Antibody edits against a molybdopterin synthase sulfur carrier subunit

A phenylalanine sits three residues from the end of the target, just ahead of an alanine and two glycines, and its ring is the most distinctive feature of the site. The target is the molybdopterin synthase sulfur carrier subunit from a hydrothermal vent metagenome, a small protein of the molybdenum cofactor pathway.

Target sequence: MAIKILFFGILSSKTGTKETTAEVSGAATPLSDIIKELKERFPELPDGPFIYAVNEEQVATSHNIKDGDEIAIMPPFAGG

The binder is an antibody Fv, with a heavy chain (HC) and a light chain (LC), each numbered sequentially from its first residue.

Starting binder, heavy then light chain: VH: EVQLQESGPSLVKPSQTLSLTCSVTGVSIKFDDLNWIRKFPGNKFEYMGYIVYNIPFDYNPSLKSRISFTRDTSKNQFYLKLNSVTTEDTATYYCAILENYIWGAGTTVTVSS VL: DVVMTQSPVSLPVSLGDQASISCRSSQSLLDYFGDIQLHWFLQKPGQSPKLLIYKASNRASGVPDRFSGSGSGTDFTFKISRVEAEDLGVYFCFQSYSGPVTFGGGTKLEIK

Co-folded model of the target and the binder:
């Protein structure tokens, strides 16, 4: 199952893309697992902190991800 | 071509709520940083904060108790509300997508009895 | 907040002169990836801000090559090699490295 991941601000610049996808392999996949996979795929990413949202709602990294979810990863300040 | 245009009242009485709209053409606002900035008489700019992915950020601490940002992606518009205005809120208000260095033309708001 | 100090406040010139404007930040604006988050814009009365230089030295699209920016660390310079009448207005620097965004006090370029 695929989920969409959006990179905002400086994260878009550092990853070279505004969006990517990831696979959800379990019924209870926390956002923290997705973030770990993204940091492995994009070693240029800063360590954070970041703001996370799913379907336009801010969430904690413990939030469980469902098929078709849209995840936004945002830096906490303007100008990216 | 991306364009931003501010609209709203040019005159607001003290204690009222200032409501401004930014209308955006040329790009969907869903993915952009949507900023509000104001310029006081005397060429002093003040950053007010931004909304991105429908989540507001970085409200200026001096405004935090009075200000809110919202957006409507179906209208491609985003909004500023500033409650309980005083004459010190008299300024030209700009909306901006700062990641792309794009500003609106500004709308001047006078707060006066 | 990052303090932006811009000088001079007013810069009278004759047409064809070189103009030079200074901007200093209270901290480095160089990010981890080597980008300097210092930018320059011009505002004429009744008009939107017009970006001239981004990331210290990059000329924005459509900006003539007589406009240039330089600098690193905390000291930045904006130059116009030959001032034309259309260049009159107020020039500002601003930083987007650290929130909130902050602005210089402006430099009014005017004909002597």
């Amino acid at each position: 199952m695929a989920i969409k991941i959006l990179f905002f601000g400086i994260l878009s610049s550092k990853t070279g893309t505004k969006e990517t996808t990831a696979e959800v392999s379990g019924a209870a996949t926390p956002l923290s697992d997705i973030i770990k996979e993204l940091k492995e795929r994009f070693p240029e990413l800063p360590d954070g902190p970041f703001i996370y949202a799913v379907n336009e709602e801010q969430v904690a990294t413990s939030h469980n991800i469902k098929d078709g979810d849209e995840i936004a990863i945002m830096p906490p300040f303007a100008g990216g | 071509e991306v364009q931003l245009q501010e609209s709203g009242p040019s005159l607001v009485k003290p204690s009222q709520t200032l409501s401004l709209t930014c209308s955006v053409t040329g790009v969907s606002i869903k993915f952009d940083d949507l900023n509000w900035i104001r310029k006081f008489p005397g060429n002093k700019f003040e950053y007010m904060g931004y909304i991105v992915y429908n989540i507001p950020f970085d409200y200026n601490p001096s405004l935090k108790s009075r200000i809110s940002f919202t957006r409507d992606t179906s209208k491609n518009q985003f909004y500023l509300k500033l409650n309980s205005v005083t004459t010190e809120d008299t300024a030209t208000y700009y909306c901006a997508i700062l990641e792309n260095y794009i500003w609106g033309a500004g709308t001047t708001v006078t707060v006066s009895s | 907040d990052v303090v932006m100090t811009q000088s001079p406040v007013s810069l009278p010139v004759s047409l064809g002169d070189q103009a030079s404007i200074s901007c200093r930040s209270s901290q480095s604006l160089l990010d981890y990836f080597g980008d300097i988050q210092l930018h320059w814009f011009l505002q004429k009365p009744g008009q939107s801000p017009k970006l001239l230089i981004y990331k210290a030295s990059n000329r924005a699209s459509g900006v003539p090559d007589r406009f240039s920016g330089s600098g690193s660390g905390t000291d930045f310079t904006f130059k116009i090699s030959r001032v034309e009448a259309e260049d009159l207005g107020v020039y500002f620097c601003f930083q987007s490295y650290s929130g909130p965004v902050t602005f210089g006090g402006g430099t009014k370029l005017e004909i002597k």

The phenylalanine is target Phe77. Around it lie a greasy strand surface (Leu6, Phe8, Ile51, Ala53, Met74) and two acids, Glu56 and Glu70. Structures and effects alike are computed, not measured: each reported effect rests on how a structure prediction model scores the interface. In each round, edits are made to the template, meaning the best design so far.

1. What happens when two hydrophobic residues become polar, HC p.Ile55Ser in CDR-H2 + LC p.Phe33Asn in CDR-L1? The pair is predicted to be severely damaging, and the template stays. In the template, HC Ile55 rests on target Gln58, while LC Phe33 lies against target Ile10, Lys14 and Pro46. With both edits, the model no longer places the binder with confidence. Loss of greasy surface is a plausible cause, but the round cannot say which edit matters more.

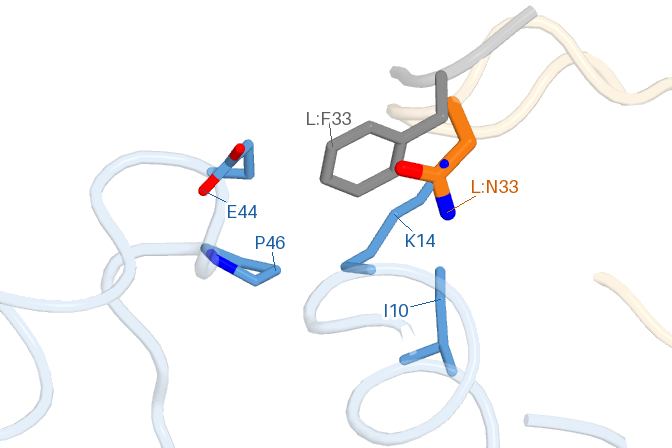
LC p.Phe33Asn, laid onto the earlier design's pose, with the old side chain gray, the new one orange and target residues including Ile10, Lys14 and Pro46 blue. Each close-up shows one of several predicted models, with close polar atoms joined by dashes; the description keeps to bonds found in a majority of the models.

2. How does the CDR-H2 edit HC p.Phe57Ser, which trades a large ring for a small polar side chain, fare? It comes out ahead in the prediction and becomes the new template. Phe57 packs against target Ile51, whereas Ser57 only grazes target Gly79 and Gly80. The contacts alone do not explain a gain. One possibility is that the ring is bulkier than this spot comfortably holds.

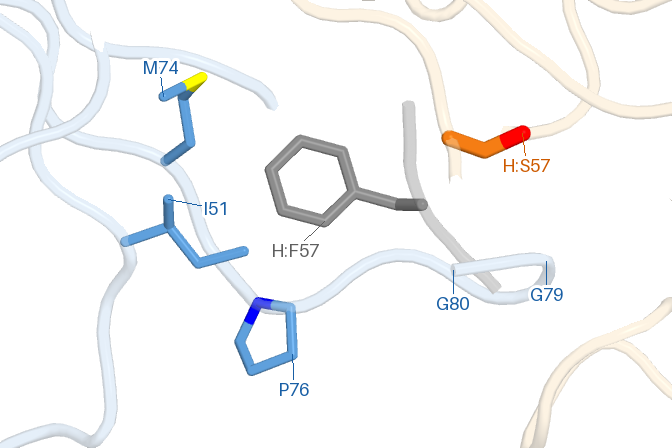
HC p.Phe57Ser beside target Ile51, Gly79 and Gly80.

3. Two residues before position 55's neighbor, at CDR-H2 position 54, can a greasy side chain stand in for an amide, as in HC p.Asn54Ile? The edit is computed to be strongly unfavorable, so the template is unchanged. Asn54 hydrogen-bonds to target Glu56 and packs against it; with Ile54, no binding pose is modelled with confidence. Isoleucine's side chain cannot hydrogen-bond, which probably makes it a poor partner for an acid.

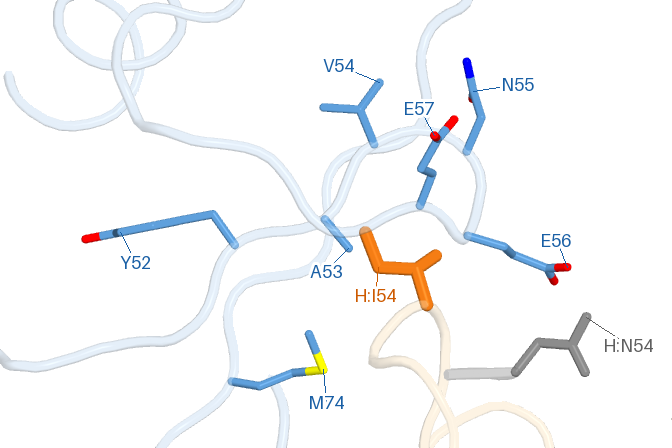
HC p.Asn54Ile, laid onto the earlier design's pose, near target Glu56 and its neighbors.

4. What do two aliphatic replacements in CDR-L3 do, LC p.Tyr97Ile + LC p.Val101Leu? Together they come out behind, and the template is kept. Tyr97 lightly touches target Ala78, and Ile97 holds no steady contact with the target. Position 101 packs on Ala78 with either side chain. The lost touch is small, so the contacts only hint at a reason, and the two edits are not separated.

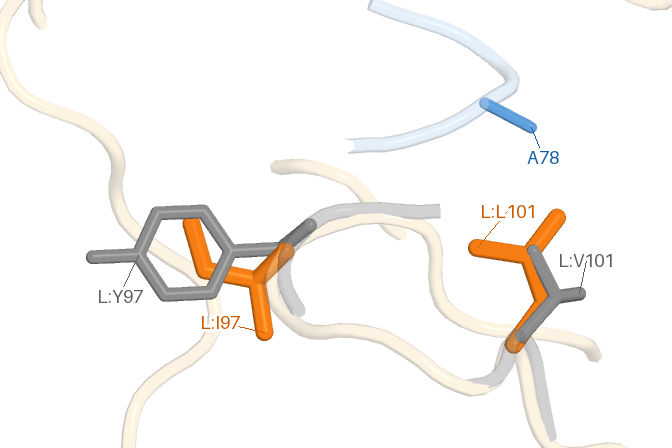
LC p.Tyr97Ile and LC p.Val101Leu at target Ala78, with the old binder laid onto the new pose.

5. What if the same two CDR-L3 positions take LC p.Tyr97Trp + LC p.Val101Ile? This pair is also expected to reduce affinity, and the template stays. Trp97 grazes target Phe77 instead of Ala78, while Ile101 loses the steady packing on Ala78 that Val101 has. The binder shifts: HC Ile55 gains target Ala53 and Glu57, but HC Asn54 loses its hydrogen bond to target Glu56. That lost polar contact may contribute, though neither edit can be blamed alone.

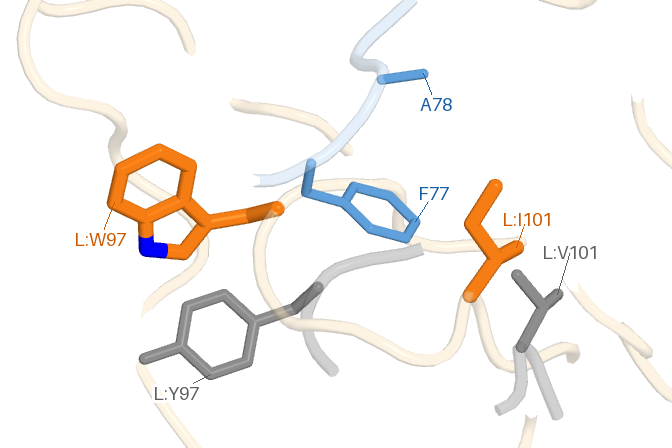
LC p.Tyr97Trp and LC p.Val101Ile near target Phe77 and Ala78.

6. Does moving a branch point matter in CDR-H2, as in HC p.Ile55Leu? It is predicted to be damaging, and the template remains. Ile55 packs on target Glu56 and Gln58; Leu55 turns to target Met74 instead. LC Tyr32 gains packing on target Gly48 and a hydrogen bond to its backbone, yet the design still falls behind. The two side chains are equally greasy and similar in size, so shape is the likelier difference.

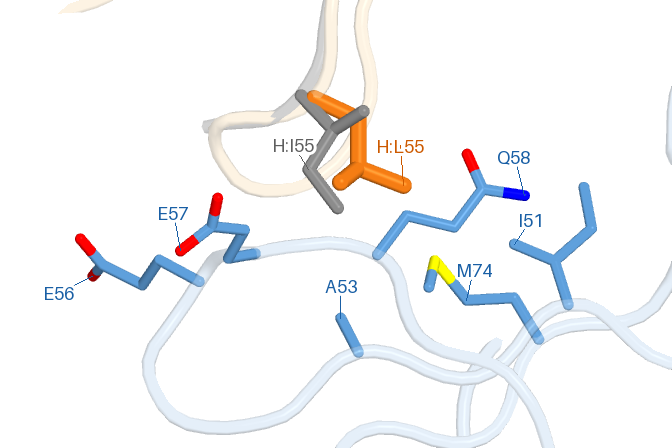
HC p.Ile55Leu among target Glu56, Gln58 and Met74.

7. Can larger side chains serve in both chains at once, with HC p.Val52Leu in CDR-H2 + LC p.Tyr32Trp in CDR-L1? The combination is computed to be unfavorable, and the template holds. Val52 packs on target Phe8, Met74 and Phe77, and Leu52 loses Phe77. LC Tyr32 rests on target Pro49 and Pro76, while Trp32 rests on Pro46. In the shifted pose, HC Phe31 gains target Phe8 and HC Ile55 gains Ala53 and Glu57, but HC Asn54 loses its hydrogen bond to Glu56 and LC Phe33 its packing on Pro46. Added bulk may force the shift; which edit does so is unknown.

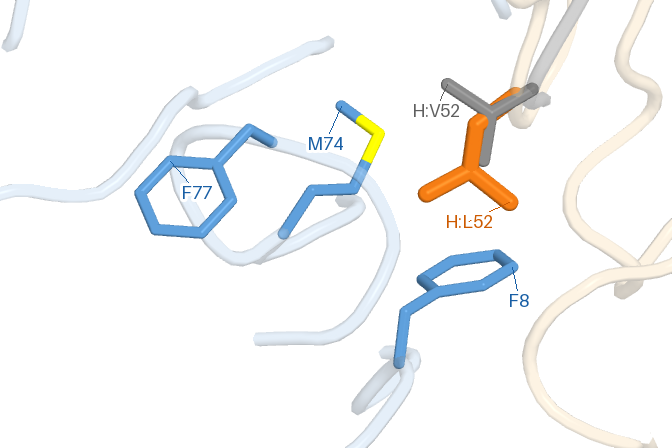
HC p.Val52Leu facing target Phe8, Met74 and Phe77.

8. What does a positive charge contribute in CDR-H1, if HC p.Lys30Met removes it? The edit is predicted to be severely damaging, so the template stands. Lys30 forms a salt bridge with target Glu70, although target Lys4, of like charge, is nearby. Met30 merely brushes target Leu6 and Phe8. HC Arg71 also loses its salt bridge with target Glu56, and HC Asn54 its packing there. New contacts from HC Phe31 to Phe8 and Gly9, and from HC Glu99 to Ile10, do not make up for this. An acid left without its charged partner is the likely cost.

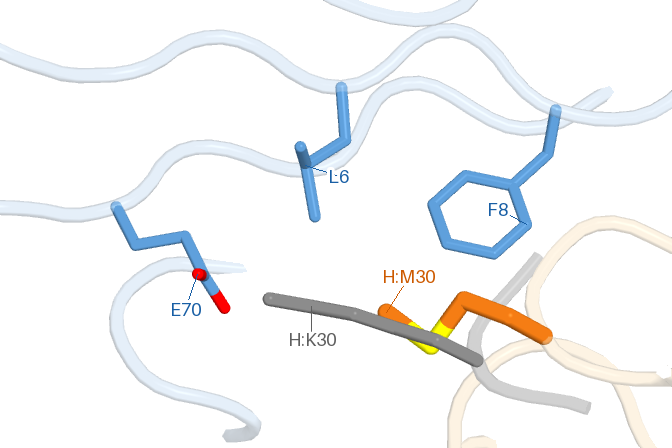
HC p.Lys30Met near target Leu6, Phe8 and Glu70.

9. How does an aromatic residue compare with an acid in CDR-H1, in the edit HC p.Asp33Tyr? It is expected to enhance affinity and becomes the new template. Asp33 packs on target Phe77. Tyr33 keeps that contact, adds target Phe8 and Pro75, and hydrogen-bonds to the backbone of Pro75. The pose shifts: HC Tyr53 gains target Met74, HC Ile55 gains Ala53 and Glu57, and HC Tyr50 gives up Ala78. Removing a negative charge from a greasy patch is a plausible part of the gain.

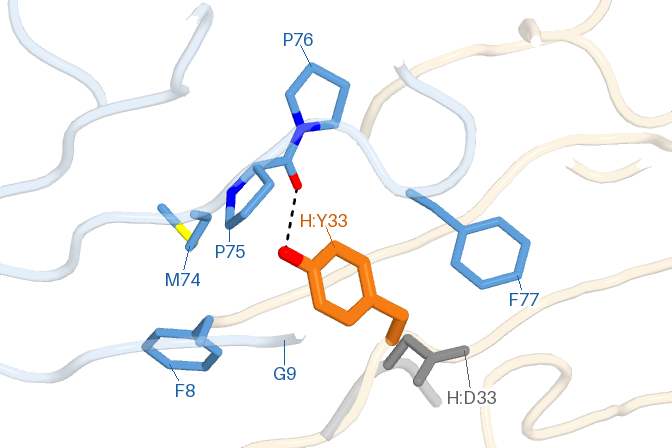
HC p.Asp33Tyr beside target Phe8, Pro75 and Phe77.

10. Would a branched aliphatic do as well at that position, as in HC p.Tyr33Ile? It comes out behind, and Tyr33 stays in the template. Ile33 keeps only target Pro75, losing Phe8, Phe77 and the hydrogen bond. HC Phe31 and HC Glu99 gain hydrogen bonds to the backbones of target Gly9 and Ile10, but HC Lys30 loses its salt bridge with Glu70, HC Tyr53 loses Met74 and HC Ile55 loses Ala53. The branched shape may simply fit poorly where the flat ring sat.

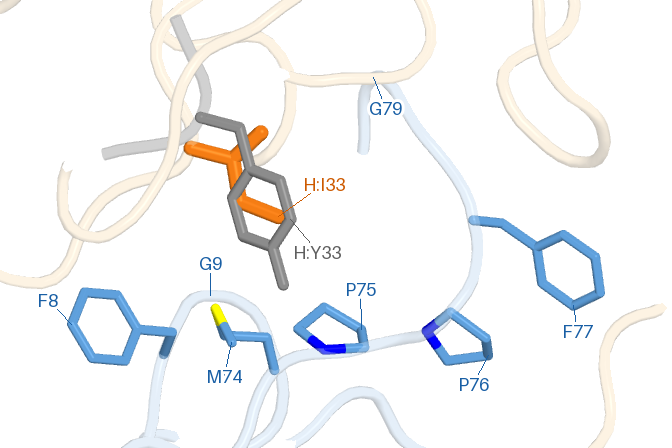
HC p.Tyr33Ile near target Phe8, Pro75 and Phe77.

11. Does a polar residue near the end of CDR-H1 earn its place, when HC p.Asn35Ile makes it greasy? The edit is predicted to be tolerated, with essentially no change, and the template is not replaced. Asn35 barely reaches target Phe77, while Ile35 packs on it. The extra greasy contact brings no visible benefit, and the contacts do not show why.

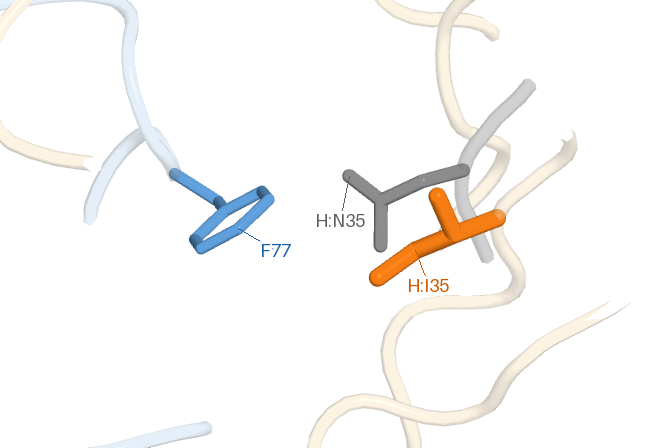
HC p.Asn35Ile at target Phe77.

12. What follows from trimming a ring in CDR-H1 and removing a charge in CDR-H3, HC p.Phe31Leu + HC p.Glu99Val? The pair comes out far behind, and the template remains. Leu31 still packs on target Leu6 and Phe8 and adds Lys18, while position 99 makes only light contacts before and after. Elsewhere, HC Tyr53 loses packing on target Glu70 and HC Ile55 on Ala53. These changes look too modest for so large a drop. The lost ring or the lost charge could matter, but the round does not separate them.

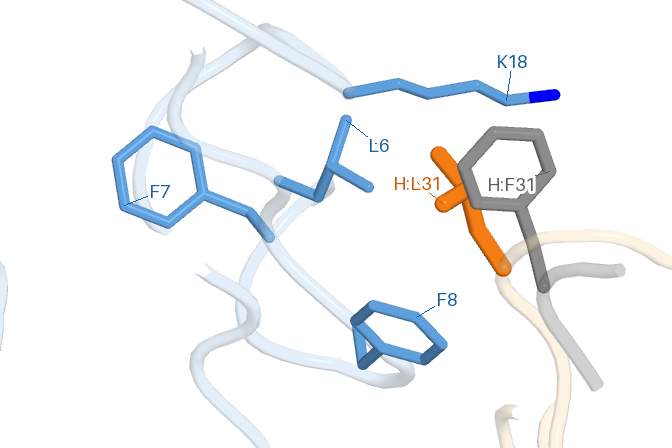
HC p.Phe31Leu against target Leu6, Phe8 and Lys18.

13. How do an acid removed from CDR-H1 and a greasy residue placed in CDR-H2 work together, in HC p.Asp32Ala + HC p.Ser57Leu? The pair is computed to be favorable and becomes the new template. Position 32 has no steady target contact with either residue. Ser57 has none either, but Leu57 packs on target Ile51, and LC Ser96 gains packing on Phe77. Greasy contact with Ile51 is a plausible source of the gain, though the share due to Asp32Ala is unknown.

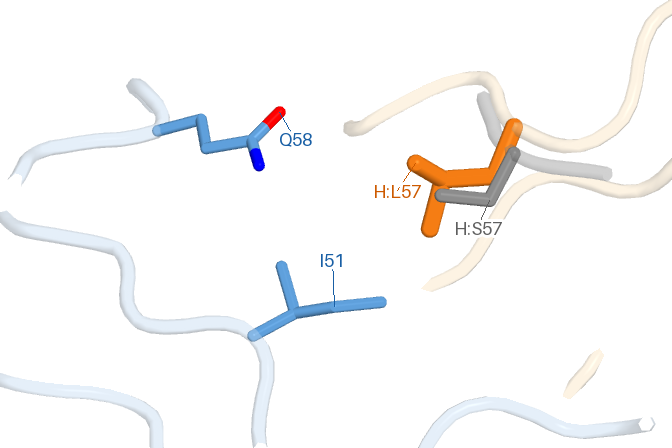
HC p.Ser57Leu near target Ile51 and Gln58.

14. Can a CDR-L3 glycine take on a side chain, as in LC p.Gly99Thr? The edit is predicted to be tolerated, about level with the template, which is kept. Gly99 shares a backbone-to-backbone hydrogen bond with target Ala78. Thr99 loses it and only skims Phe77 and Ala78, while LC Val101 loses its packing on Phe77. Why these losses cost so little is not clear from the contacts.

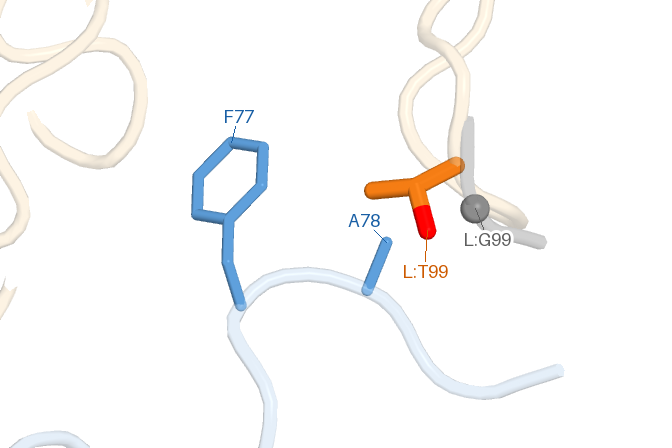
LC p.Gly99Thr beside target Phe77 and Ala78.

15. How much does the ring at CDR-H1 position 33 matter, if HC p.Tyr33Ala cuts it away? The swap is computed to be neutral, and the template stays. Tyr33's contacts with target Phe8, Pro75 and Phe77 vanish, as does its hydrogen bond to the backbone of Pro75, leaving Ala33 packed on Gly80. The binder shifts: HC Asn35 and HC Tyr50 gain target Gly79, while HC Tyr53 loses Met74, HC Leu57 loses Ile51 and LC Ser96 loses Phe77. The small residue may leave room for this alternative pose.

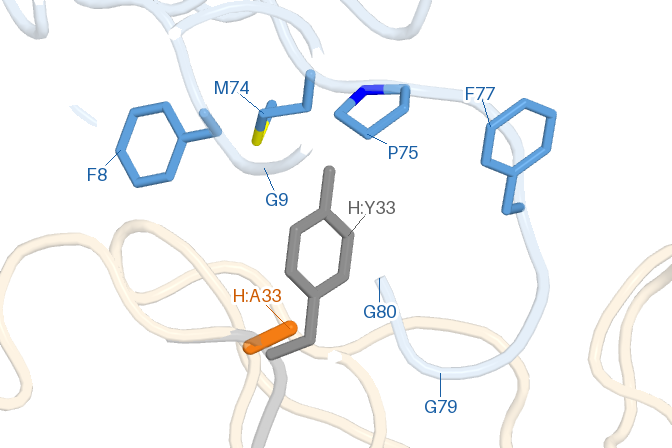
HC p.Tyr33Ala near target Pro75, Phe77, Gly79 and Gly80.

The best design overall is the one from round 13, carrying HC p.Asp32Ala, HC p.Asp33Tyr and HC p.Phe57Leu relative to the start. It is predicted to be far better than the starting binder, in a pose modelled with confidence.

Final binder, heavy then light chain: VH: EVQLQESGPSLVKPSQTLSLTCSVTGVSIKFAYLNWIRKFPGNKFEYMGYIVYNIPLDYNPSLKSRISFTRDTSKNQFYLKLNSVTTEDTATYYCAILENYIWGAGTTVTVSS VL: DVVMTQSPVSLPVSLGDQASISCRSSQSLLDYFGDIQLHWFLQKPGQSPKLLIYKASNRASGVPDRFSGSGSGTDFTFKISRVEAEDLGVYFCFQSYSGPVTFGGGTKLEIK

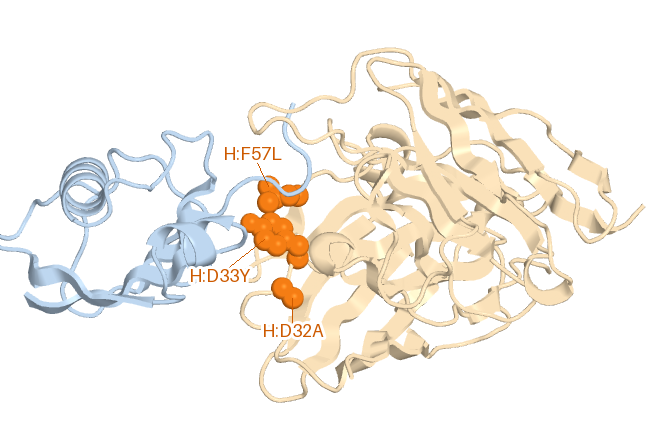
The whole final complex, target pale blue and binder pale orange, with side chains that differ from the start as orange spheres.

What does this target want from a binder? The predictions favor answering its acids with charge and polarity: HC Lys30 for Glu70 and HC Asn54 for Glu56, where greasy replacements cost heavily. HC Arg71 and HC Tyr53 also engage these acids, but neither is varied. Around Phe77, the predictions favor tyrosine over aspartate or isoleucine at HC 33, though alanine matches it, so the ring is not strictly required. At HC 55, isoleucine is favored over leucine. At HC 57, serine beats phenylalanine, and leucine does well alongside p.Asp32Ala. HC 35 and LC 99 tolerate change. Caution suits HC 31, 52 and 99 and LC 32, 33, 97 and 101, where every edit tried comes in a losing pair and no single culprit is known. Above all, the predictions advise against stripping polar or charged partners from the target's acids, and against assuming that more greasy contact always helps.